Biochemist: The target is an HPt domain-containing protein from Bacteroidota: MDELANNNNTPVPDISYLKEMVGDDKETIKEIILLFLEQAPLRMKALKESVQSDDHTKLKTISHSLITELTTVGILSVINDLKRINTASKDMDDLTETVDKIIKAINDGMQGLKTLI

The starting minibinder is: SERFERKMKEAEEEAERSLREIRRMDPEEALEFLRRVLRSMWRRALEAVYEIYFENEDAGGDPDEEAMPFFRFFLFLLAPLVKEVRRRGRRQ

In silico complex, binder last:
């Protein structure tokens, strides 16, 4: 079981997208990462609340924003989960479980992003 | 689309106005202003991306493929603002 814990070493997100757009401008990359780190907790809170209130309109809006934001900073493991919520959250019998997975992935990605600033 | 082009023009105009304001501020004030502008533009960019997606939903496209060119353009607009604030803070 320690091998599973060893595999929990969170990889640093791939910021290739940011580098493509702003070049090797470390100051701009840092400000964008800081902005994401500021906004992501608000997104996660809103996502949880939307599940609890069964608000599928908000689920669609938040998931779309997160697809864009996570792609930008290179947190890619849950993009397909977010697309499922965005298009068909009413049909998901695993919605709460999926949102919890997304929140964990975002928190793990945030830890990795902090090492880059 | 006409709405997409309007959103891009609005983003350009906001970036240009913000750059002019940054140049008139002292360095400390400019950094605080920059961060307010970045938050505002980030929120507006995401709202615009959502509206573009909504307009193209009937086209059957992948939302992140249709929205990402606009968001890339938005990131392009931010870089000069950050550079100007850092240039002024570093030299001043």
């Amino acid at each position: 079981m320690d091998e599973l814990a060893n595999n929990n070493n969170t990889p640093v997100p791939d910021i290739s997208y940011l580098k493509e757009m702003v070049g090797d401008d470390k100051e701009t990359i840092k400000e964008i990462i800081l902005l994401f780190l500021e906004q992501a907790p608000l997104r996660m809170k809103a996502l949880k609340e939307s599940v609890q209130s069964d608000d599928h309109t908000k689920l669609k809006t938040i998931s779309h924003s997160l697809i864009t934001e996570l792609t930008t900073v290179g947190i890619l493991s849950v993009i397909n989960d977010l697309k499922r919520i965005n298009t068909a959250s009413k049909d998901m019998d695993d919605l709460t479980e999926t949102v919890d997975k997304i929140i964990k992935a975002i928190n793990d990605g945030m830890q990795g992003l902090k090492t880059l600033i | 689309s006409e709405r997409f082009e309007r959103k891009m023009k609005e983003a350009e105009e906001e970036a240009e106005r913000s750059l002019r304001e940054i140049r008139r501020m002292d360095p400390e004030e400019a950094l605080e202003f920059l961060r307010r502008v970045l938050r505002s533009m980030w929120r507006r960019a995401l709202e615009a991306v959502y509206e573009i997606y909504f307009e193209n939903e009937d086209a059957g496209g992948d939302p992140d493929e249709e929205a990402m060119p606009f968001f890339r353009f938005f990131l392009f607009l931010l870089a000069p603002l950050v550079k100007e604030v850092r240039r002024r803070g570093r030299r001043q």

All structures and binding changes here are computed predictions, with nothing measured at the bench.

What happens with glutamate in place of the binder's Tyr50?

Structural biologist: Tyr50, on the second helix, lies against target Thr61 and His64. The substitution is expected to help, and this variant becomes the reference. Glutamate hydrogen-bonds to Thr61, probably suiting this polar patch, while binder Trp42 gains contact with target Phe36 and Gln39.

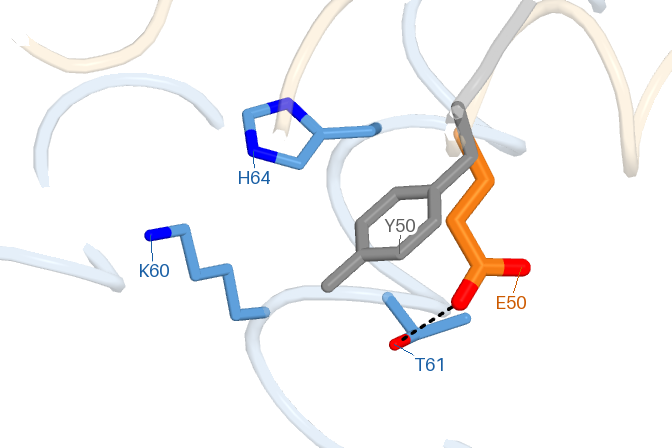
Glutamate (orange) in place of binder Tyr50 (gray), with target Lys60, Thr61 and His64 (blue). Throughout, dashed lines are the polar contacts of just the one model drawn; only those that persist from model to model count as bonds in the text.

Biochemist: What about tyrosine in place of Phe71, phenylalanine in place of Leu75 and alanine in place of Val82?

Structural biologist: On the third helix, Phe71 touches target Thr68 and Thr72, Leu75 touches Met21, and Val82 meets Thr28 and Glu31. Predicted binding is much weaker. Tyr71 hydrogen-bonds to Thr72 and Phe75 adds target Val22 and Ile32, but Ala82 loses Glu31. Crowding or lost packing could be responsible.

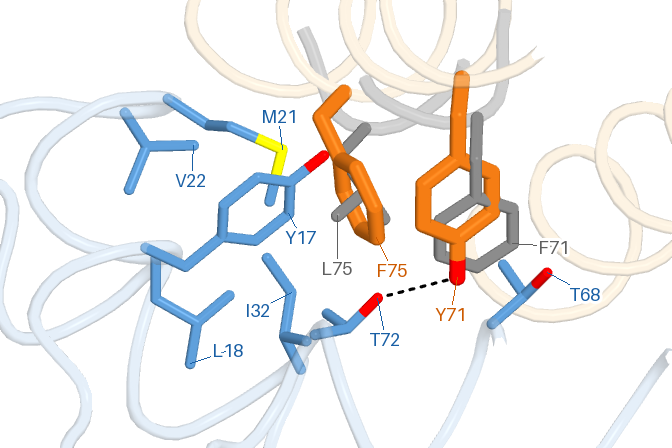
Tyrosine at 71 and phenylalanine at 75, near target Met21, Val22, Ile32, Thr68 and Thr72.

Biochemist: And isoleucine in place of Leu38, with glutamine in place of Arg86?

Structural biologist: Leu38 grazes target Glu31 and Leu35, while Arg86 forms a salt bridge with Glu27. The pair is expected to hurt. Ile38 rests against Glu31 and Gln86 hydrogen-bonds to target Asp25, but the salt bridge disappears, a plausible cost beside this acidic patch.

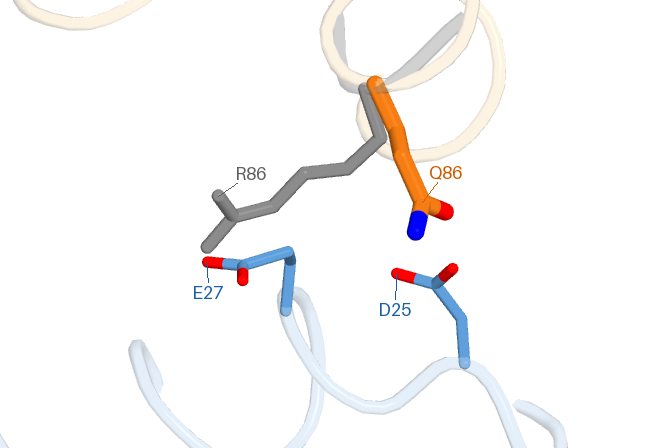
Glutamine at 86 near target Asp25 and Glu27, with the old binder superimposed on the new pose.

Biochemist: How does lysine in place of Arg35 fare, alongside glutamine in place of Arg72?

Structural biologist: Arg35 pairs with target Glu31; Arg72 touches target Met21 and hydrogen-bonds to Glu20's backbone. Predicted binding is weaker. Gln72 lies against target Tyr17 and Met21 without that bond, and Lys35 finds no lasting partner. Keeping the charge may not replace arginine's reach.

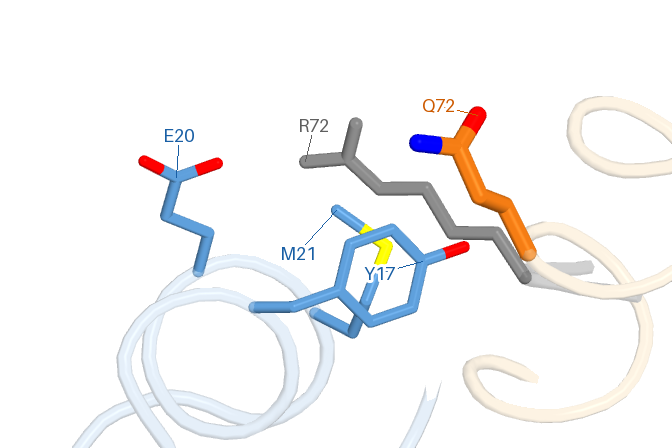
Glutamine at 72, with target Tyr17, Glu20 and Met21.

Biochemist: Suppose we have tyrosines in place of Arg35 and Arg39, and leucine in place of Tyr53.

Structural biologist: The arginines pair with target Glu31 and Glu38 respectively, and Tyr53 leans on target His64. This variant is predicted to be very damaging. Leu53 keeps His64, but Tyr35 only brushes Glu31 and Tyr39 turns to target Gln39. Losing both salt bridges is the likeliest cause.

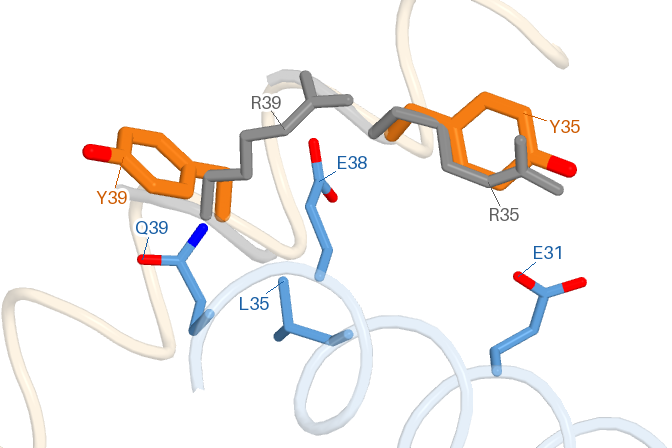
Tyrosines at 35 and 39, with target Glu31, Leu35, Glu38 and Gln39.

Biochemist: What does asparagine in place of Ala79 do?

Structural biologist: Ala79 makes only glancing contact with target Thr28. The substitution is predicted to be tolerated, leaving the reference unchanged. Asparagine hydrogen-bonds to Thr28 and the target's Val22 backbone, perhaps merely replacing bonds to water.

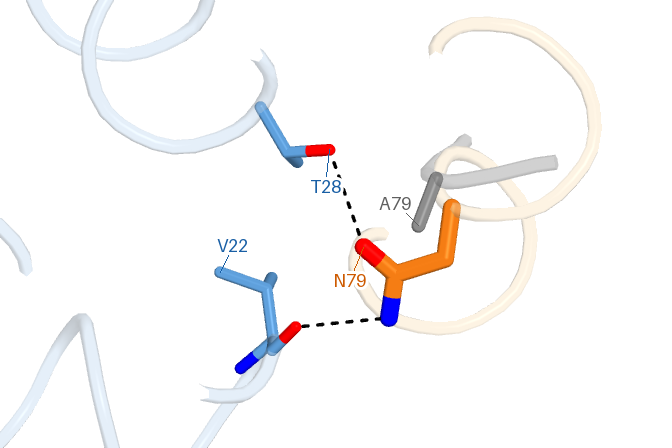
Asparagine at 79, with target Val22 and Thr28.

Biochemist: And arginine in place of Trp42?

Structural biologist: Trp42 nestles among target Ile32, Leu35, Phe36 and Gln39, and hydrogen-bonds to Glu69. Replacing it is expected to hurt badly. Arginine scarcely reaches Glu69, the binder shifts, and its Leu46 and Val49 lose target Thr68. The broad ring apparently anchors the interface in a way a flexible, charged chain cannot.

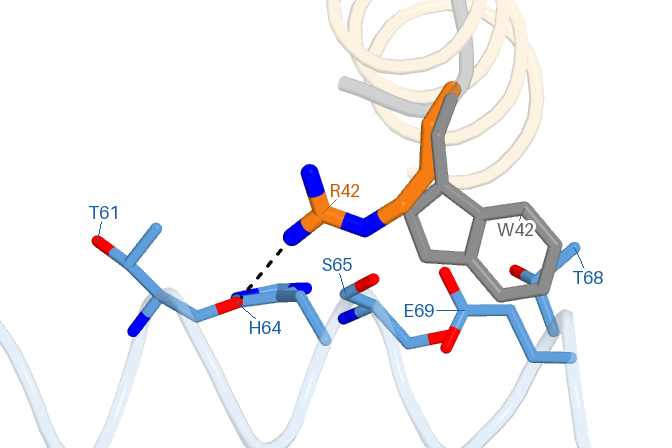
Arginine at 42, with target Ser65, Thr68 and Glu69, and the old binder superimposed on the new pose.

Biochemist: What about methionine in place of Arg72?

Structural biologist: That arginine contacts target Met21 and the Glu20 backbone. Predicted binding is about the same, so the reference stays. Methionine settles against target Tyr17 and Met21. The backbone bond seems dispensable, which points suspicion at Lys35 in the earlier pair.

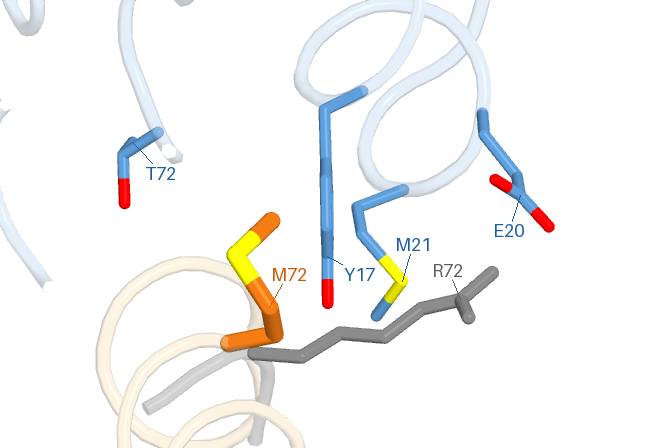
Methionine at 72, with target Tyr17, Glu20 and Met21.

Biochemist: And serine in place of Glu57?

Structural biologist: Glu57 forms a salt bridge with target Lys60. The substitution is predicted to be tolerated, though it is not kept. Serine has no stable target contact, so this bridge probably contributes little.

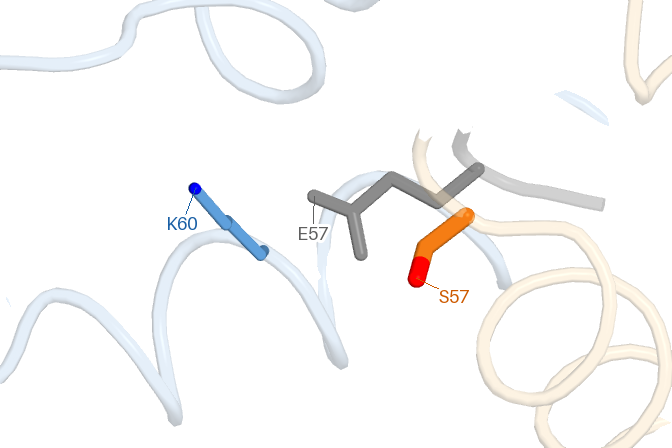
Serine at 57, with target Lys60.

Biochemist: Consider isoleucine in place of Leu46, asparagine in place of Phe71 and proline in place of Arg90.

Structural biologist: Leu46 covers target Ser65, Thr68 and Glu69, Phe71 covers Thr68 and Thr72, and Arg90 has no regular partner. Predicted binding is far weaker. Ile46 keeps the same neighbours, and Asn71 hydrogen-bonds to target Tyr17 and Thr72. Losing the ring may matter, though proline could also disturb the helix's end.

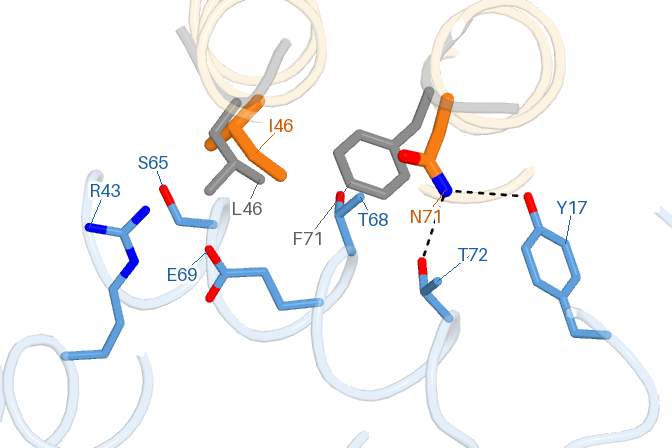
Isoleucine at 46 and asparagine at 71, with target Tyr17, Ser65, Thr68, Glu69 and Thr72.

Biochemist: What of asparagine in place of Asp62, with arginine in place of Val82?

Structural biologist: Asp62, in a loop, skims target Lys83; Val82 touches target Thr28 and Glu31. Together they are predicted to be damaging. Asn62 loses contact, while Arg82 pairs with target Asp25 but leaves Glu31. Binder Trp42 also loses target Phe36 and Gln39, so the new bridge may come at the expense of fit.

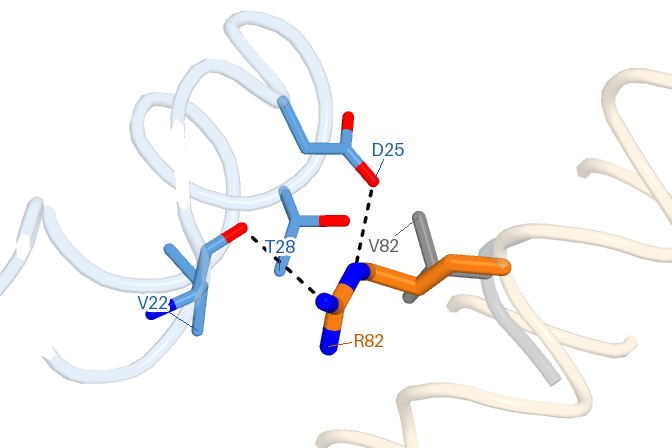
Arginine at 82 near target Asp25 and Thr28, with the old binder superimposed on the new pose.

Biochemist: And tyrosine in place of Leu31, with alanine in place of Gly89?

Structural biologist: Neither original residue holds a target contact. The variant is predicted to be advantageous and becomes the reference. Tyr31 lies against target Glu31 and hydrogen-bonds to it, and binder Arg35 gains a bridge to target Glu38. Ala89 stays clear of the target but may steady its helix, so either substitution could contribute.

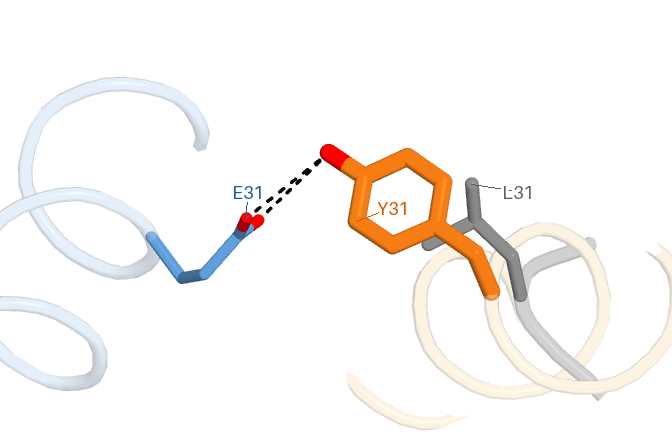
Tyrosine at 31, with target Glu31.

Biochemist: How about lysine in place of Tyr53?

Structural biologist: Tyr53 now rests on target Lys60 and His64. Predicted binding hardly changes, and the reference stands. Lysine keeps His64, hydrogen-bonding to its backbone and to target Thr68, so the ring appears replaceable.

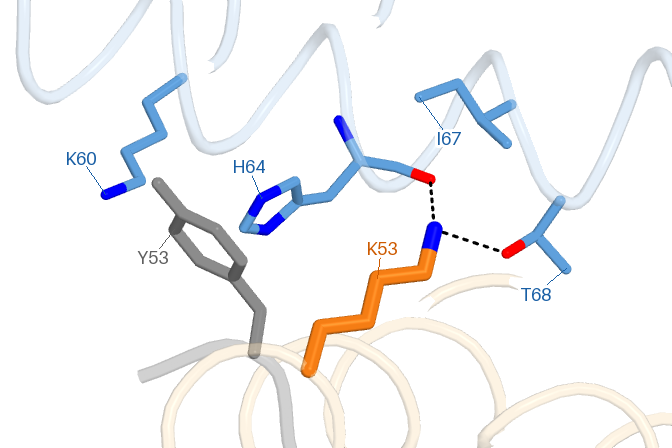
Lysine at 53, with target Lys60, His64 and Thr68.

Biochemist: What follows from glutamate in place of Phe71 and serine in place of Ala79?

Structural biologist: Phe71 contacts target Met21, Thr68 and Thr72; Ala79 brushes Val22 and Thr28. The pair is expected to hurt greatly. Glu71 hydrogen-bonds to Thr72 but loses Met21, and Ser79 bonds to target Asp25. Since position 79 accepts asparagine, suspicion falls on putting a charge where a nonpolar ring sat.

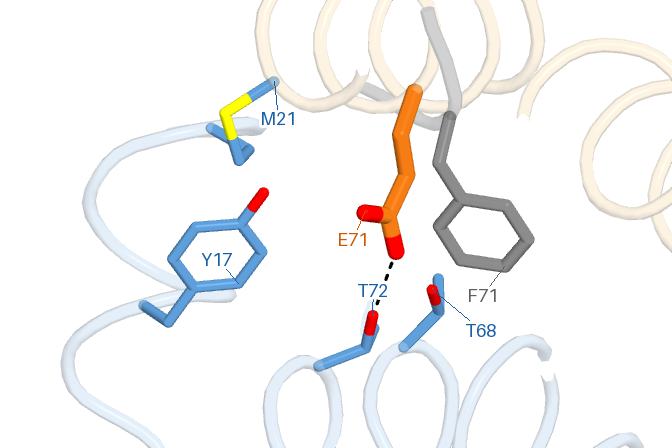
Glutamate at 71, with target Tyr17, Met21, Thr68 and Thr72.

Biochemist: And leucine in place of Met68?

Structural biologist: Met68 lies against target Tyr17, Thr68 and Thr71. Leucine is predicted to be tolerated, without displacing the reference. It keeps both threonines and its backbone hydrogen-bonds to Tyr17, probably an even trade.

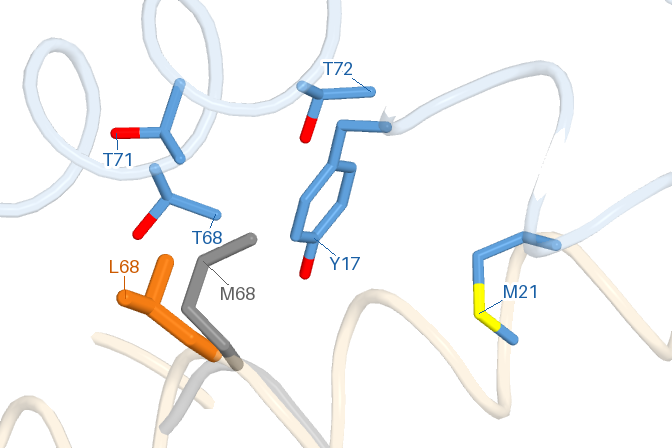
Leucine at 68, with target Tyr17, Thr68 and Thr71.

Biochemist: Take valine in place of Glu51, glutamate in place of Asp64 and isoleucine in place of Val82.

Structural biologist: Glu51 has no consistent target contact, Asp64 meets target His64 and Ile67, and Val82 touches target Glu27, Thr28 and Glu31. Predicted binding is stronger, making this the reference. Glu64 hydrogen-bonds to target Thr71 and pairs with target Lys83, Ile82 keeps Thr28 and Glu31, and Val51 stays out of contact. Glutamate's extra reach may help, but no substitution is isolated.

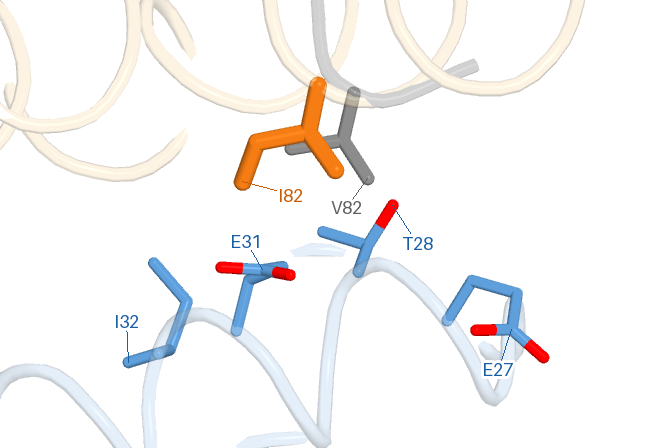
Isoleucine at 82, with target Glu27, Thr28, Glu31 and Ile32.

Biochemist: What about valine in place of Pro27, and glutamines in place of Met68 and Phe76?

Structural biologist: Pro27 has no target partner, Met68 touches target Tyr17, Thr68 and Thr71, and Phe76 grazes Met21 and Val22. The variant is expected to be neutral and is not kept. Gln68 hydrogen-bonds to Tyr17 and the Thr68 backbone, and Gln76 to the Met21 backbone, perhaps just offsetting lost nonpolar contact.

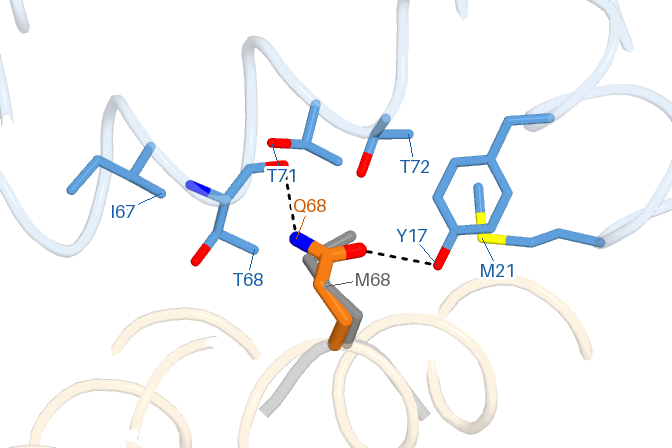
Glutamine at 68, with target Tyr17, Thr68 and Thr71.

Biochemist: And glutamine in place of Met68, with lysine in place of Arg24 and alanine in place of Glu66?

Structural biologist: Only Met68 regularly touches the target, at Tyr17, Thr68 and Thr71. Predicted binding is essentially unchanged, so the reference remains. Gln68 makes the same hydrogen bonds and the other two stay out of contact, suggesting that position 68 is permissive.

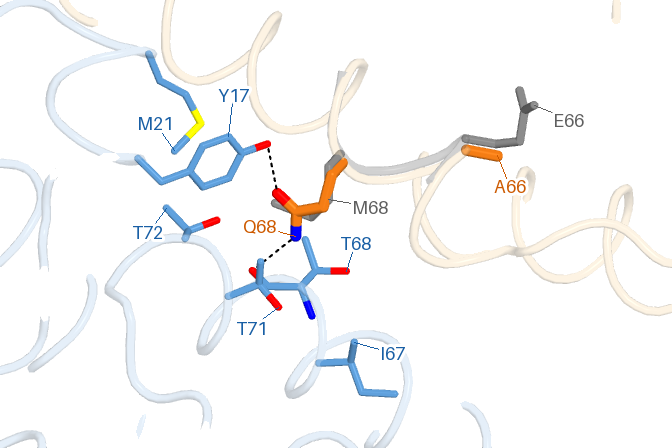
Glutamine at 68 and alanine at 66, with target Tyr17, Thr68 and Thr71.

Biochemist: Which design comes out best overall?

Structural biologist: The one carrying Tyr31, Glu50, Val51, Glu64, Ile82 and Ala89, with predicted binding much stronger than at the start: SERFERKMKEAEEEAERSLREIRRMDPEEAYEFLRRVLRSMWRRALEAVEVIYFENEDAGGDPEEEAMPFFRFFLFLLAPLIKEVRRRARRQ

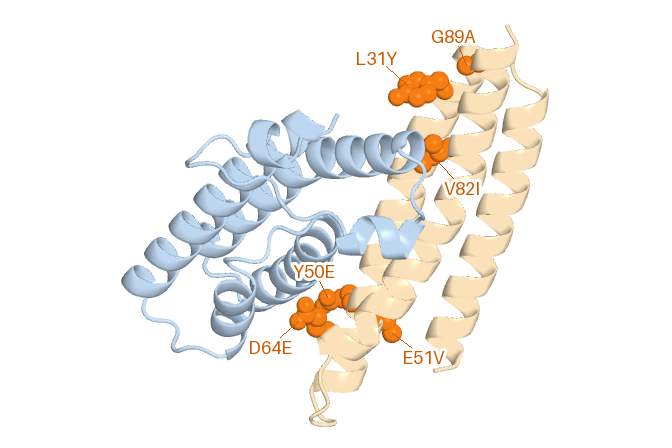
The final complex, with the target pale blue, the binder pale orange and substituted side chains as orange spheres.

Biochemist: So what does this target want from a binder?

Structural biologist: The predictions favor a nonpolar core: Trp42 against target Leu35 and Phe36, with its hydrogen bond to Glu69, and Phe71 over target Thr68 and Thr72, flanked by binder Leu46 and Leu75. Around it, they favor arginines at 35, 39 and 86 facing target Glu27, Glu31 and Glu38, tyrosine at 31, and a branched nonpolar residue at 82. Glutamate suits position 50, beside target Thr61, and probably 64, near target Lys83. Binder positions 53, 57, 68, 72 and 79 allow some variation.

They disfavor arginine at 42 and, on evidence from combined substitutions only, polar groups at 71 or removing the arginines that face the acidic patch. An added hydrogen bond or salt bridge is no guarantee of stronger predicted binding, especially when the packing around Trp42 loosens.